# A helical minibinder for a bacterial HU protein

The binder covers a broad surface of its target, a bacterial HU family DNA-binding protein, spanning nonpolar patches on the helices and a stretch of strands bordered by lysines and arginines. The binder has 83 residues and three helices.

Target sequence: MNKAELVSAIAAASGLTKADSKRALDATVKSITDALSKGDKVSLVGFGTFSVVERAARTGVNPATKKPIKIPAKKVAKFKAGSDLAEAVK

Starting binder: SSSTPKEVNKIFAKIYAGLAKKLPPEVKKKVLSSALKGINEAQDKAENSDDDDDDDDELIKQTEAILIPFFAPFIKAIKKAKS

The predicted pose of the binder on its target:
């Protein structure tokens, strides 16, 4: 399933137009991403918490050239299910 | 003024409630279990990914990679119930 298919399904399920559903999904993704880029957490009630962890920069080796390379730090989005969701799946 | 988390909660609650109310409780439980498993697999893949991209576009992709697998089992189950 891709984003466009999800937008159509949200529209069908929610009664919103496809345009409003796309705007809502885009706003949701952007709002979460903006908060994570600042190091903040996003808690969705009844679902869970988005957070960001940083993988530290490190030095690797280019396997083709055998020369040292720097591997930059990377932000990784993490989701942890809240107690409501975890309990609902039991 | 209005907080980003509060706006996201309102939008997410509308989407989730609309999808969830179309399923019987037994099916909803199975769908939620599948969705959570899919999220865990996506996070393992992202954390083990060997890339050097560290910008806002990467966080967008990772956020979508969590949200899409969450909703996909609901949509599949709803389509099956309608046919």
């Amino acid at each position: 399933m891709n984003k466009a298919e999800l937008v159509s399904a949200i529209a069908a399920a929610s009664g919103l137009t496809k345009a409003d559903s796309k705007r809502a999904l885009d706003a949701t993704v952007k709002s979460i991403t903006d908060a994570l880029s600042k190091g903040d957490k996003v808690s969705l009630v009844g679902f869970g918490t988005f957070s960001v962890v940083e993988r530290a920069a490190r030095t690797g080796v280019n396997p083709a050239t055998k020369k040292p390379i720097k591997i930059p730090a990377k932000k990784v989005a993490k989701f942890k299910a809240g107690s409501d969701l975890a309990e609902a799946v039991k | 003024s209005s907080s980003t988390p509060k706006e996201v909660n309102k939008i997410f609650a509308k989407i989730y409630a609309g999808l969830a109310k179309k399923l019987p409780p037994e099916v909803k439980k199975k769908v939620l279990s599948s969705a959570l498993k899919g999220i865990n697999e996506a996070q393992d893949k992202a954390e083990n990914s060997d890339d050097d991209d560290d910008d806002d576009d990467e966080l967008i992709k990772q956020t979508e990679a969590i949200l899409i697998p969450f909703f996909a089992p609901f949509i599949k189950a709803i389509k099956k119930a309608k046919s």

All structures and binding effects here come from computation, not measurement. Each variant is built on the baseline, the best design so far, and compared with it.

## Helix 2 and the target's strands

Would the binder bind better or worse after I39V and Q43K?

Result: Neither; predicted binding is similar, so the baseline stays. In helix 2, the smaller Val39 keeps target Phe79 but loses Phe47. Binder Gln43 lay against target Lys78 and Phe79 and hydrogen-bonded to the Phe79 backbone, whereas Lys43 only grazes Phe79. The contacts do not explain why these losses are tolerated.

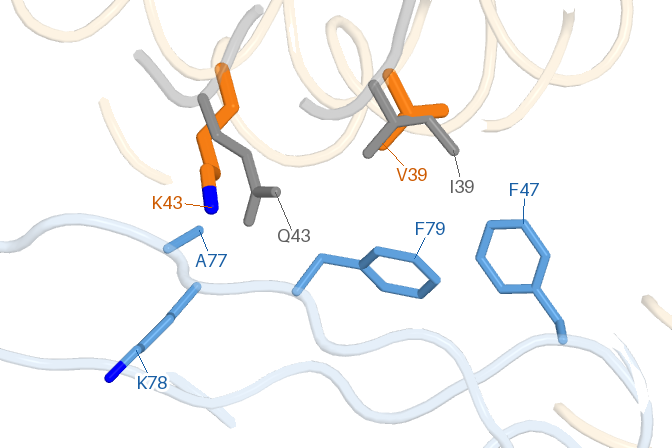
Q43K and I39V near target Phe47, Lys78 and Phe79, with old side chains gray, new ones orange and target residues blue. In every panel, a dashed line is a polar contact in that particular model; only those that persist from model to model count as bonds in the text.

Is the variant with N9H, L36E and E47R worth pursuing?

Result: No, it is predicted to bind far worse, with no reliable bound arrangement. In the baseline, Asn9 of helix 1 hydrogen-bonds to the backbone of target Ser43 and Val45. In helix 2, Leu36 rests on target Ala81, Leu85 and Val89, and Glu47 pairs with target Lys78. A charge on that nonpolar patch could be costly, but no replacement can be singled out.

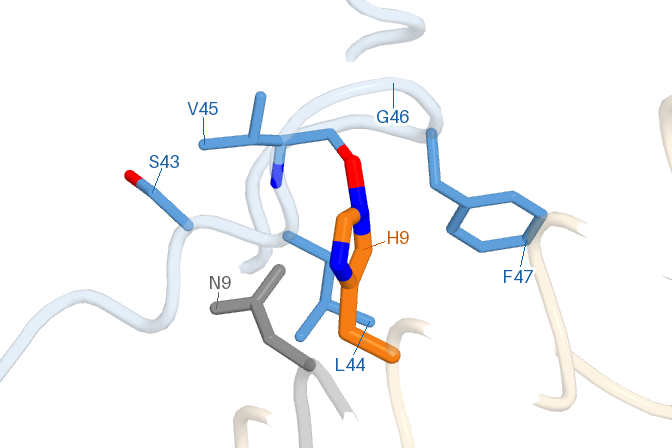
N9H beside target Ser43, Leu44 and Val45.

Does the variant with Q43F and E64D lose affinity?

Result: Yes, the predicted loss is large, and again no dependable complex emerges. Phenylalanine cannot make the side-chain hydrogen bond of binder Gln43. In helix 3, aspartate may be too short to reproduce Glu64's salt bridge with target Lys3. Either or both could matter.

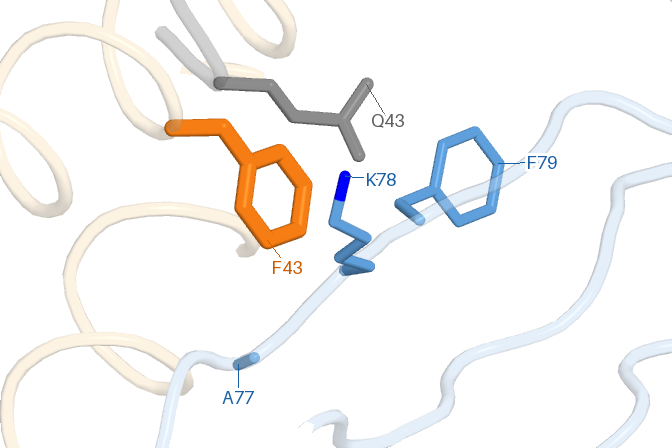
Q43F beside target Ala77, Lys78 and Phe79.

## The acidic loop, helix 3 and their surroundings

If only improved binding justifies keeping a variant, does D52H with E64R qualify?

Result: It doesn't; computed binding is flat. In the binder's loop, His52 keeps the aspartate's contact with target Pro72 and adds Lys74. Arg64 still touches target Val29 but puts a positive charge near Lys3. The former salt bridge therefore seems dispensable, at least in this pairing.

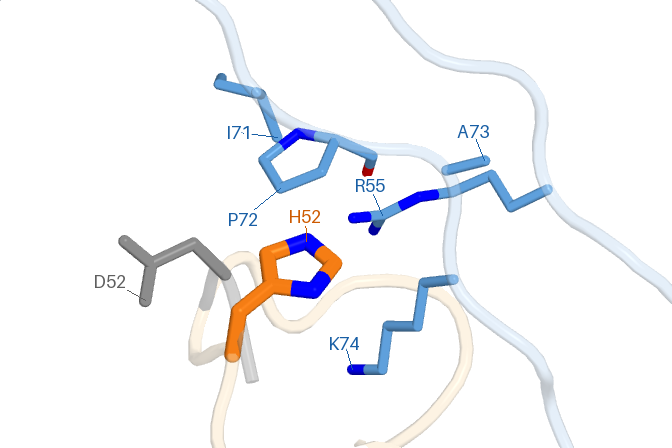
D52H near target Pro72 and Lys74.

True or false: the variant with D56Y and E58R binds about as well as the baseline?

Result: False; it is predicted to bind better and becomes the baseline. Early in helix 3, Asp56 scarcely reached target Thr33 and Ser37. Tyr56 lies against Thr33 and hydrogen-bonds to target Asp34, a plausible fit for a ring with a polar tip. Arg58 still touches target Lys74 but trades a salt bridge for like charges, while binder Asp55 gains a hydrogen bond to the target's Lys75 backbone. The replacements share the credit.

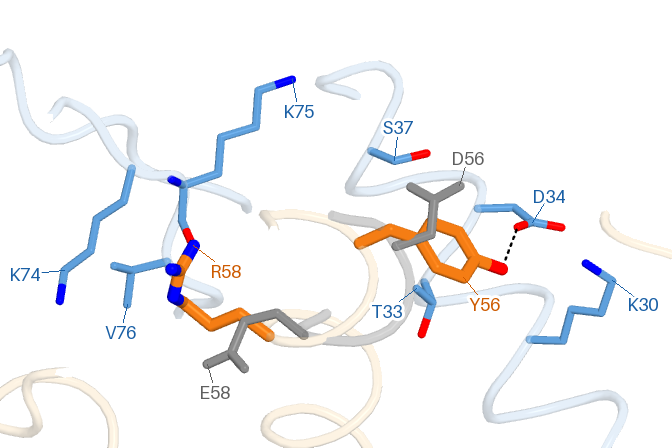
D56Y and E58R with target Thr33, Asp34 and Lys74.

Would I60Y strengthen or weaken binding?

Result: Neither, according to the prediction, and it is not kept. In helix 3, Ile60 touches target Thr33, and tyrosine extends that contact to Val29 and Lys30. Binder Glu47, however, loses a backbone hydrogen bond to target Arg55. Covering more surface does not by itself ensure a gain.

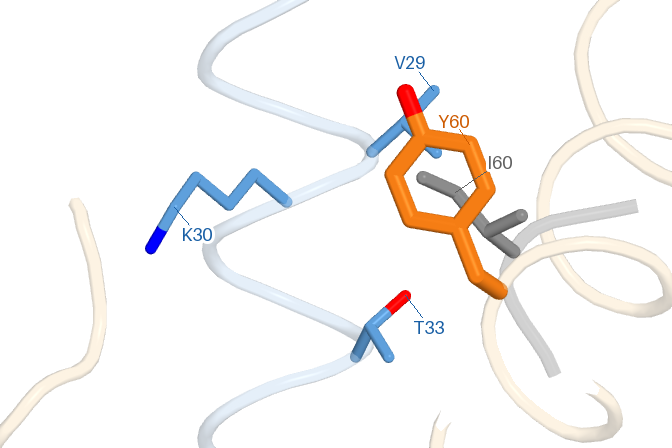
I60Y against target Val29, Lys30 and Thr33.

Is Q43D worth pursuing for binding?

Result: No, it binds worse in the model. Asp43 in helix 2 only brushes target Ala77, Lys78 and Phe79, and glutamine's hydrogen bond to the Phe79 backbone disappears. That loss is probably not the whole story, since the Lys43 variant tolerated it. A short, negative side chain may be especially unsuited to facing backbone oxygens.

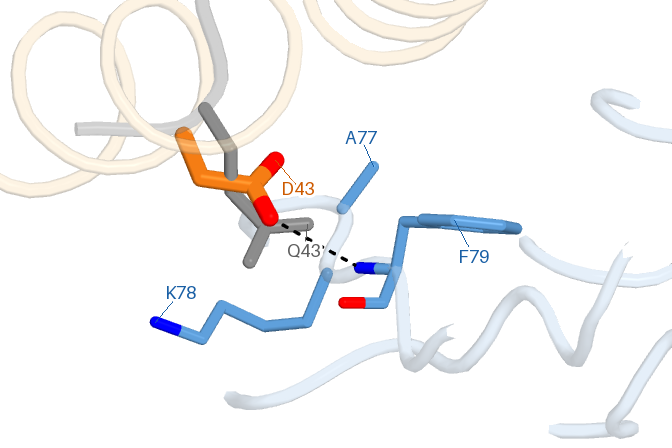
Q43D near target Ala77, Lys78 and Phe79.

## Helix 1 and the flanks of helix 3

Do P5E and K76D together cost affinity?

Result: No, predicted affinity is preserved, though the baseline stays. Neither original residue has a lasting target contact. Glu5 in helix 1 adds a hydrogen bond to the backbone of target Ser43, and Asp76 in helix 3 just grazes target Met1, to no evident benefit.

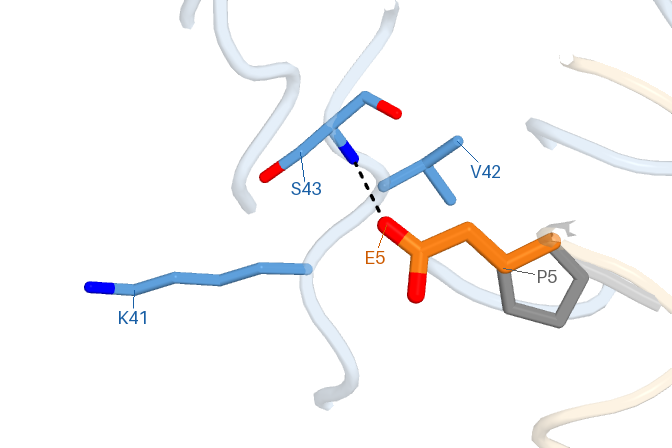
P5E near target Lys41, Val42 and Ser43.

Does V8D qualify as an improvement?

Result: It doesn't; predicted binding goes down. Val8 in helix 1 sits against target Thr28 and Ser31. Asp8 touches Ala27 instead and hydrogen-bonds to Ser31, while binder Asn9 loses its bond to the target's Val45 backbone. This site likely prefers nonpolar packing to an extra hydrogen bond.

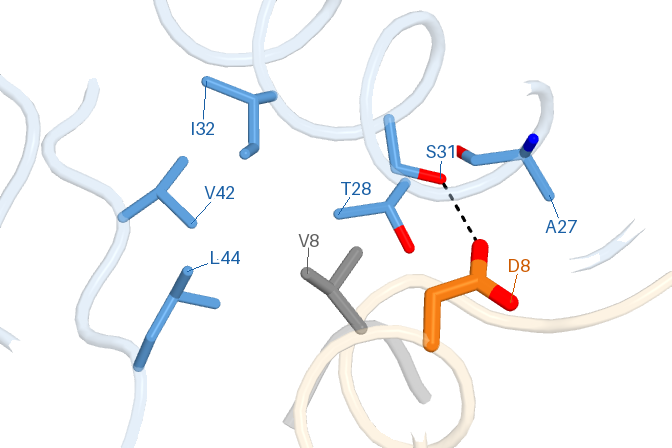
V8D among target Ala27, Thr28, Ser31 and Leu44.

True or false: combining P5E, A46I and I60Y leaves binding about equal?

Result: False; computed binding improves, and all three enter the baseline. Glu5 again bonds to the target's Ser43 backbone, and Tyr60 again spans target Val29, Lys30 and Thr33. In helix 2, where Ala46 had no persistent contact, Ile46 hydrogen-bonds through its backbone to target Arg55, as does binder Ser49. Only A46I is newly tried, but it is never tested alone, so the gain may need the combination.

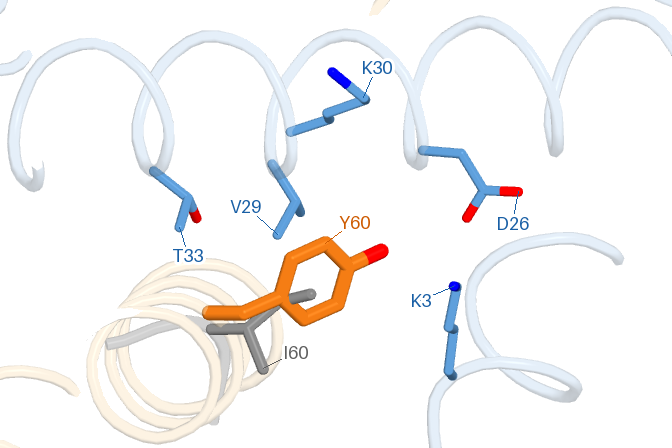
I60Y with target Lys3, Val29, Lys30 and Thr33.

Would the binder do better or worse with N9V and I75K?

Result: Worse, the prediction says. Val9 in helix 1 still touches target Leu44 but cannot make asparagine's hydrogen bonds to the Ser43 and Val45 backbone. Binder Glu5 also lets go of target Ser43. In helix 3, Lys75 keeps isoleucine's contacts with target Met1 and Ala9 but brings charge to a nonpolar spot. Either change could be responsible.

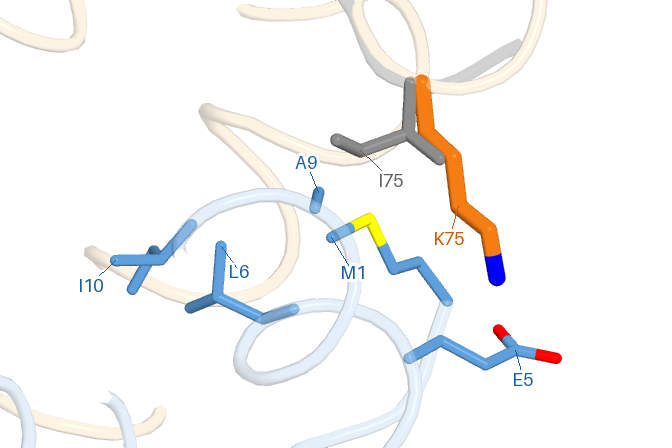
I75K near target Met1, Leu6 and Ala9.

Is the variant with T4N and I11D worth taking further?

Result: Yes, it is expected to bind better and becomes the baseline. In helix 1, Asn4 gives up threonine's faint contact with target Ser31, while Asp11 touches target Ala24 as isoleucine did. Binder Val8 and Phe12 gain contact with target Thr28, and Lys14 with target Leu16. The pair may let the helix settle more favorably.

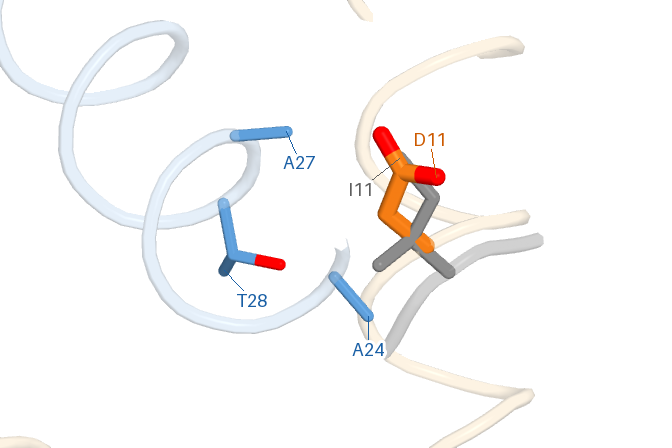
I11D near target Ala24, Ala27 and Thr28.

## Around the rim and into the interface

Does K76D alone lose affinity?

Result: No, it gains predicted affinity and is carried forward. Neither lysine nor aspartate at this helix 3 position holds a target contact, and binder Leu32 loses touch with target Ala88, so contacts do not explain the gain. Long-range attraction to the positively charged target is possible, although K76D gave no gain alongside P5E on an earlier baseline.

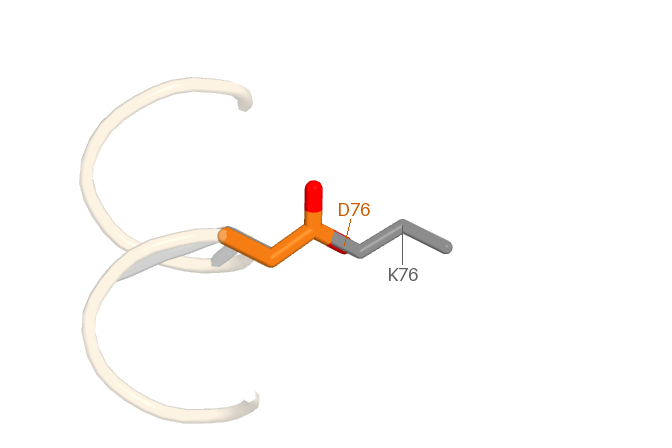
K76D, with no target residue near enough to be shown.

Judged on binding alone, does S1T with K14H make the cut?

Result: It doesn't; modelled binding falls. Position 1, at the binder's tip, stays clear of the target. In helix 1, His14 keeps target Leu16, adds a hydrogen bond to Asp20 and removes lysine's like-charge encounter with Arg23. Binder Leu19 loses target Ala13, but otherwise these favorable-looking contacts leave the decline unexplained.

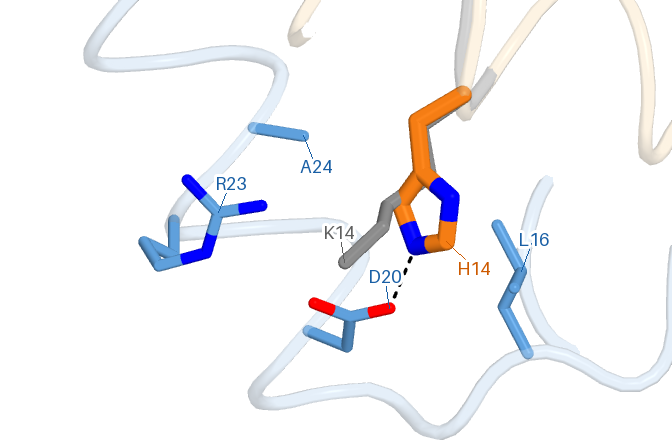
K14H among target Leu16, Asp20 and Arg23.

True or false: the variant with E47A and Y56S matches the baseline?

Result: False; it is predicted to bind worse. Ala47 in helix 2 retains the backbone hydrogen bond to target Arg55. Ser56 in helix 3 hardly reaches target Thr33 and Ser37, giving up tyrosine's packing and its bond to Asp34. This supports a role for the ring, though the lost charge of binder Glu47 may contribute.

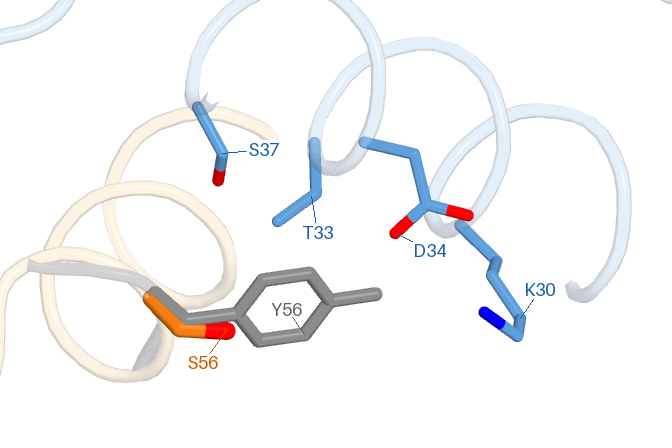
Y56S near target Thr33, Asp34 and Ser37.

Would V8S with I46W help or hurt binding?

Result: It hurts, and the predicted drop is large. In helix 1, Val8 nestles against target Thr28, Ser31 and Leu44, which serine only skims. Trp46 in helix 2 keeps the backbone bond to target Arg55. Lost packing at binder position 8 would agree with V8D, but the bulky tryptophan may share the blame.

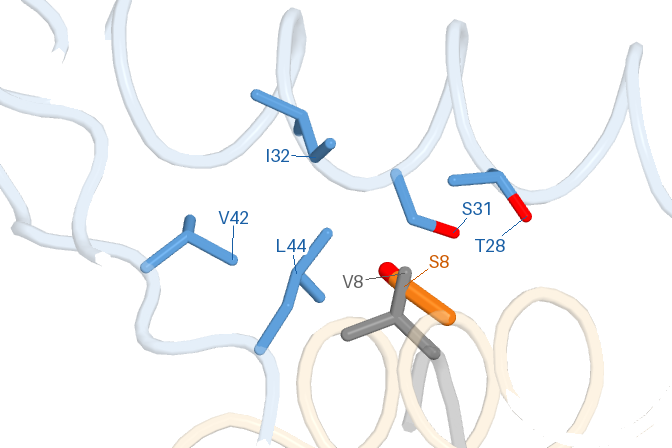
V8S among target Thr28, Ser31, Ile32 and Leu44.

## What this target wants from a binder

The best design carries T4N, P5E, I11D, A46I, D56Y, E58R, I60Y and K76D. It is predicted to bind far better than the start, with a confidently modelled interface in which binder Asp11 forms a salt bridge with target Arg23.

Final binder: SSSNEKEVNKDFAKIYAGLAKKLPPEVKKKVLSSALKGINEAQDKIENSDDDDDDYDRLYKQTEAILIPFFAPFIDAIKKAKS

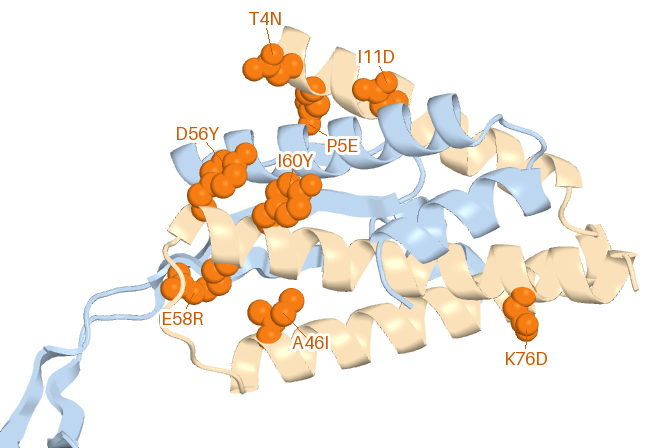
The final complex, with the target pale blue, the binder pale orange and side chains that differ from the start as orange spheres.

The predictions favor a nonpolar core. Binder Val8 meets target Thr28, Ser31 and Leu44, and Leu36 meets target Val89. Binder Phe12, Ile66, Leu67 and Phe70, none of them varied, together cover target Phe47, Phe50 and Phe79.

Along the strands, they favor amide side chains that reach the target's backbone: binder Asn9 to Ser43 and Val45, and binder Gln43 to Phe79. At the edge, they favor designs with tyrosine at binder position 56, over target Thr33 and Asp34, and aspartate at 76. The other retained replacements gain only in combination.

They disfavor small polar or acidic residues at binder position 8 and aspartate at 43. Charge at binder positions 36 and 75 is also suspect, though never tested alone. The salt bridges of binder Glu58 and Glu64 appear expendable, and an added hydrogen bond is no guarantee of better predicted binding.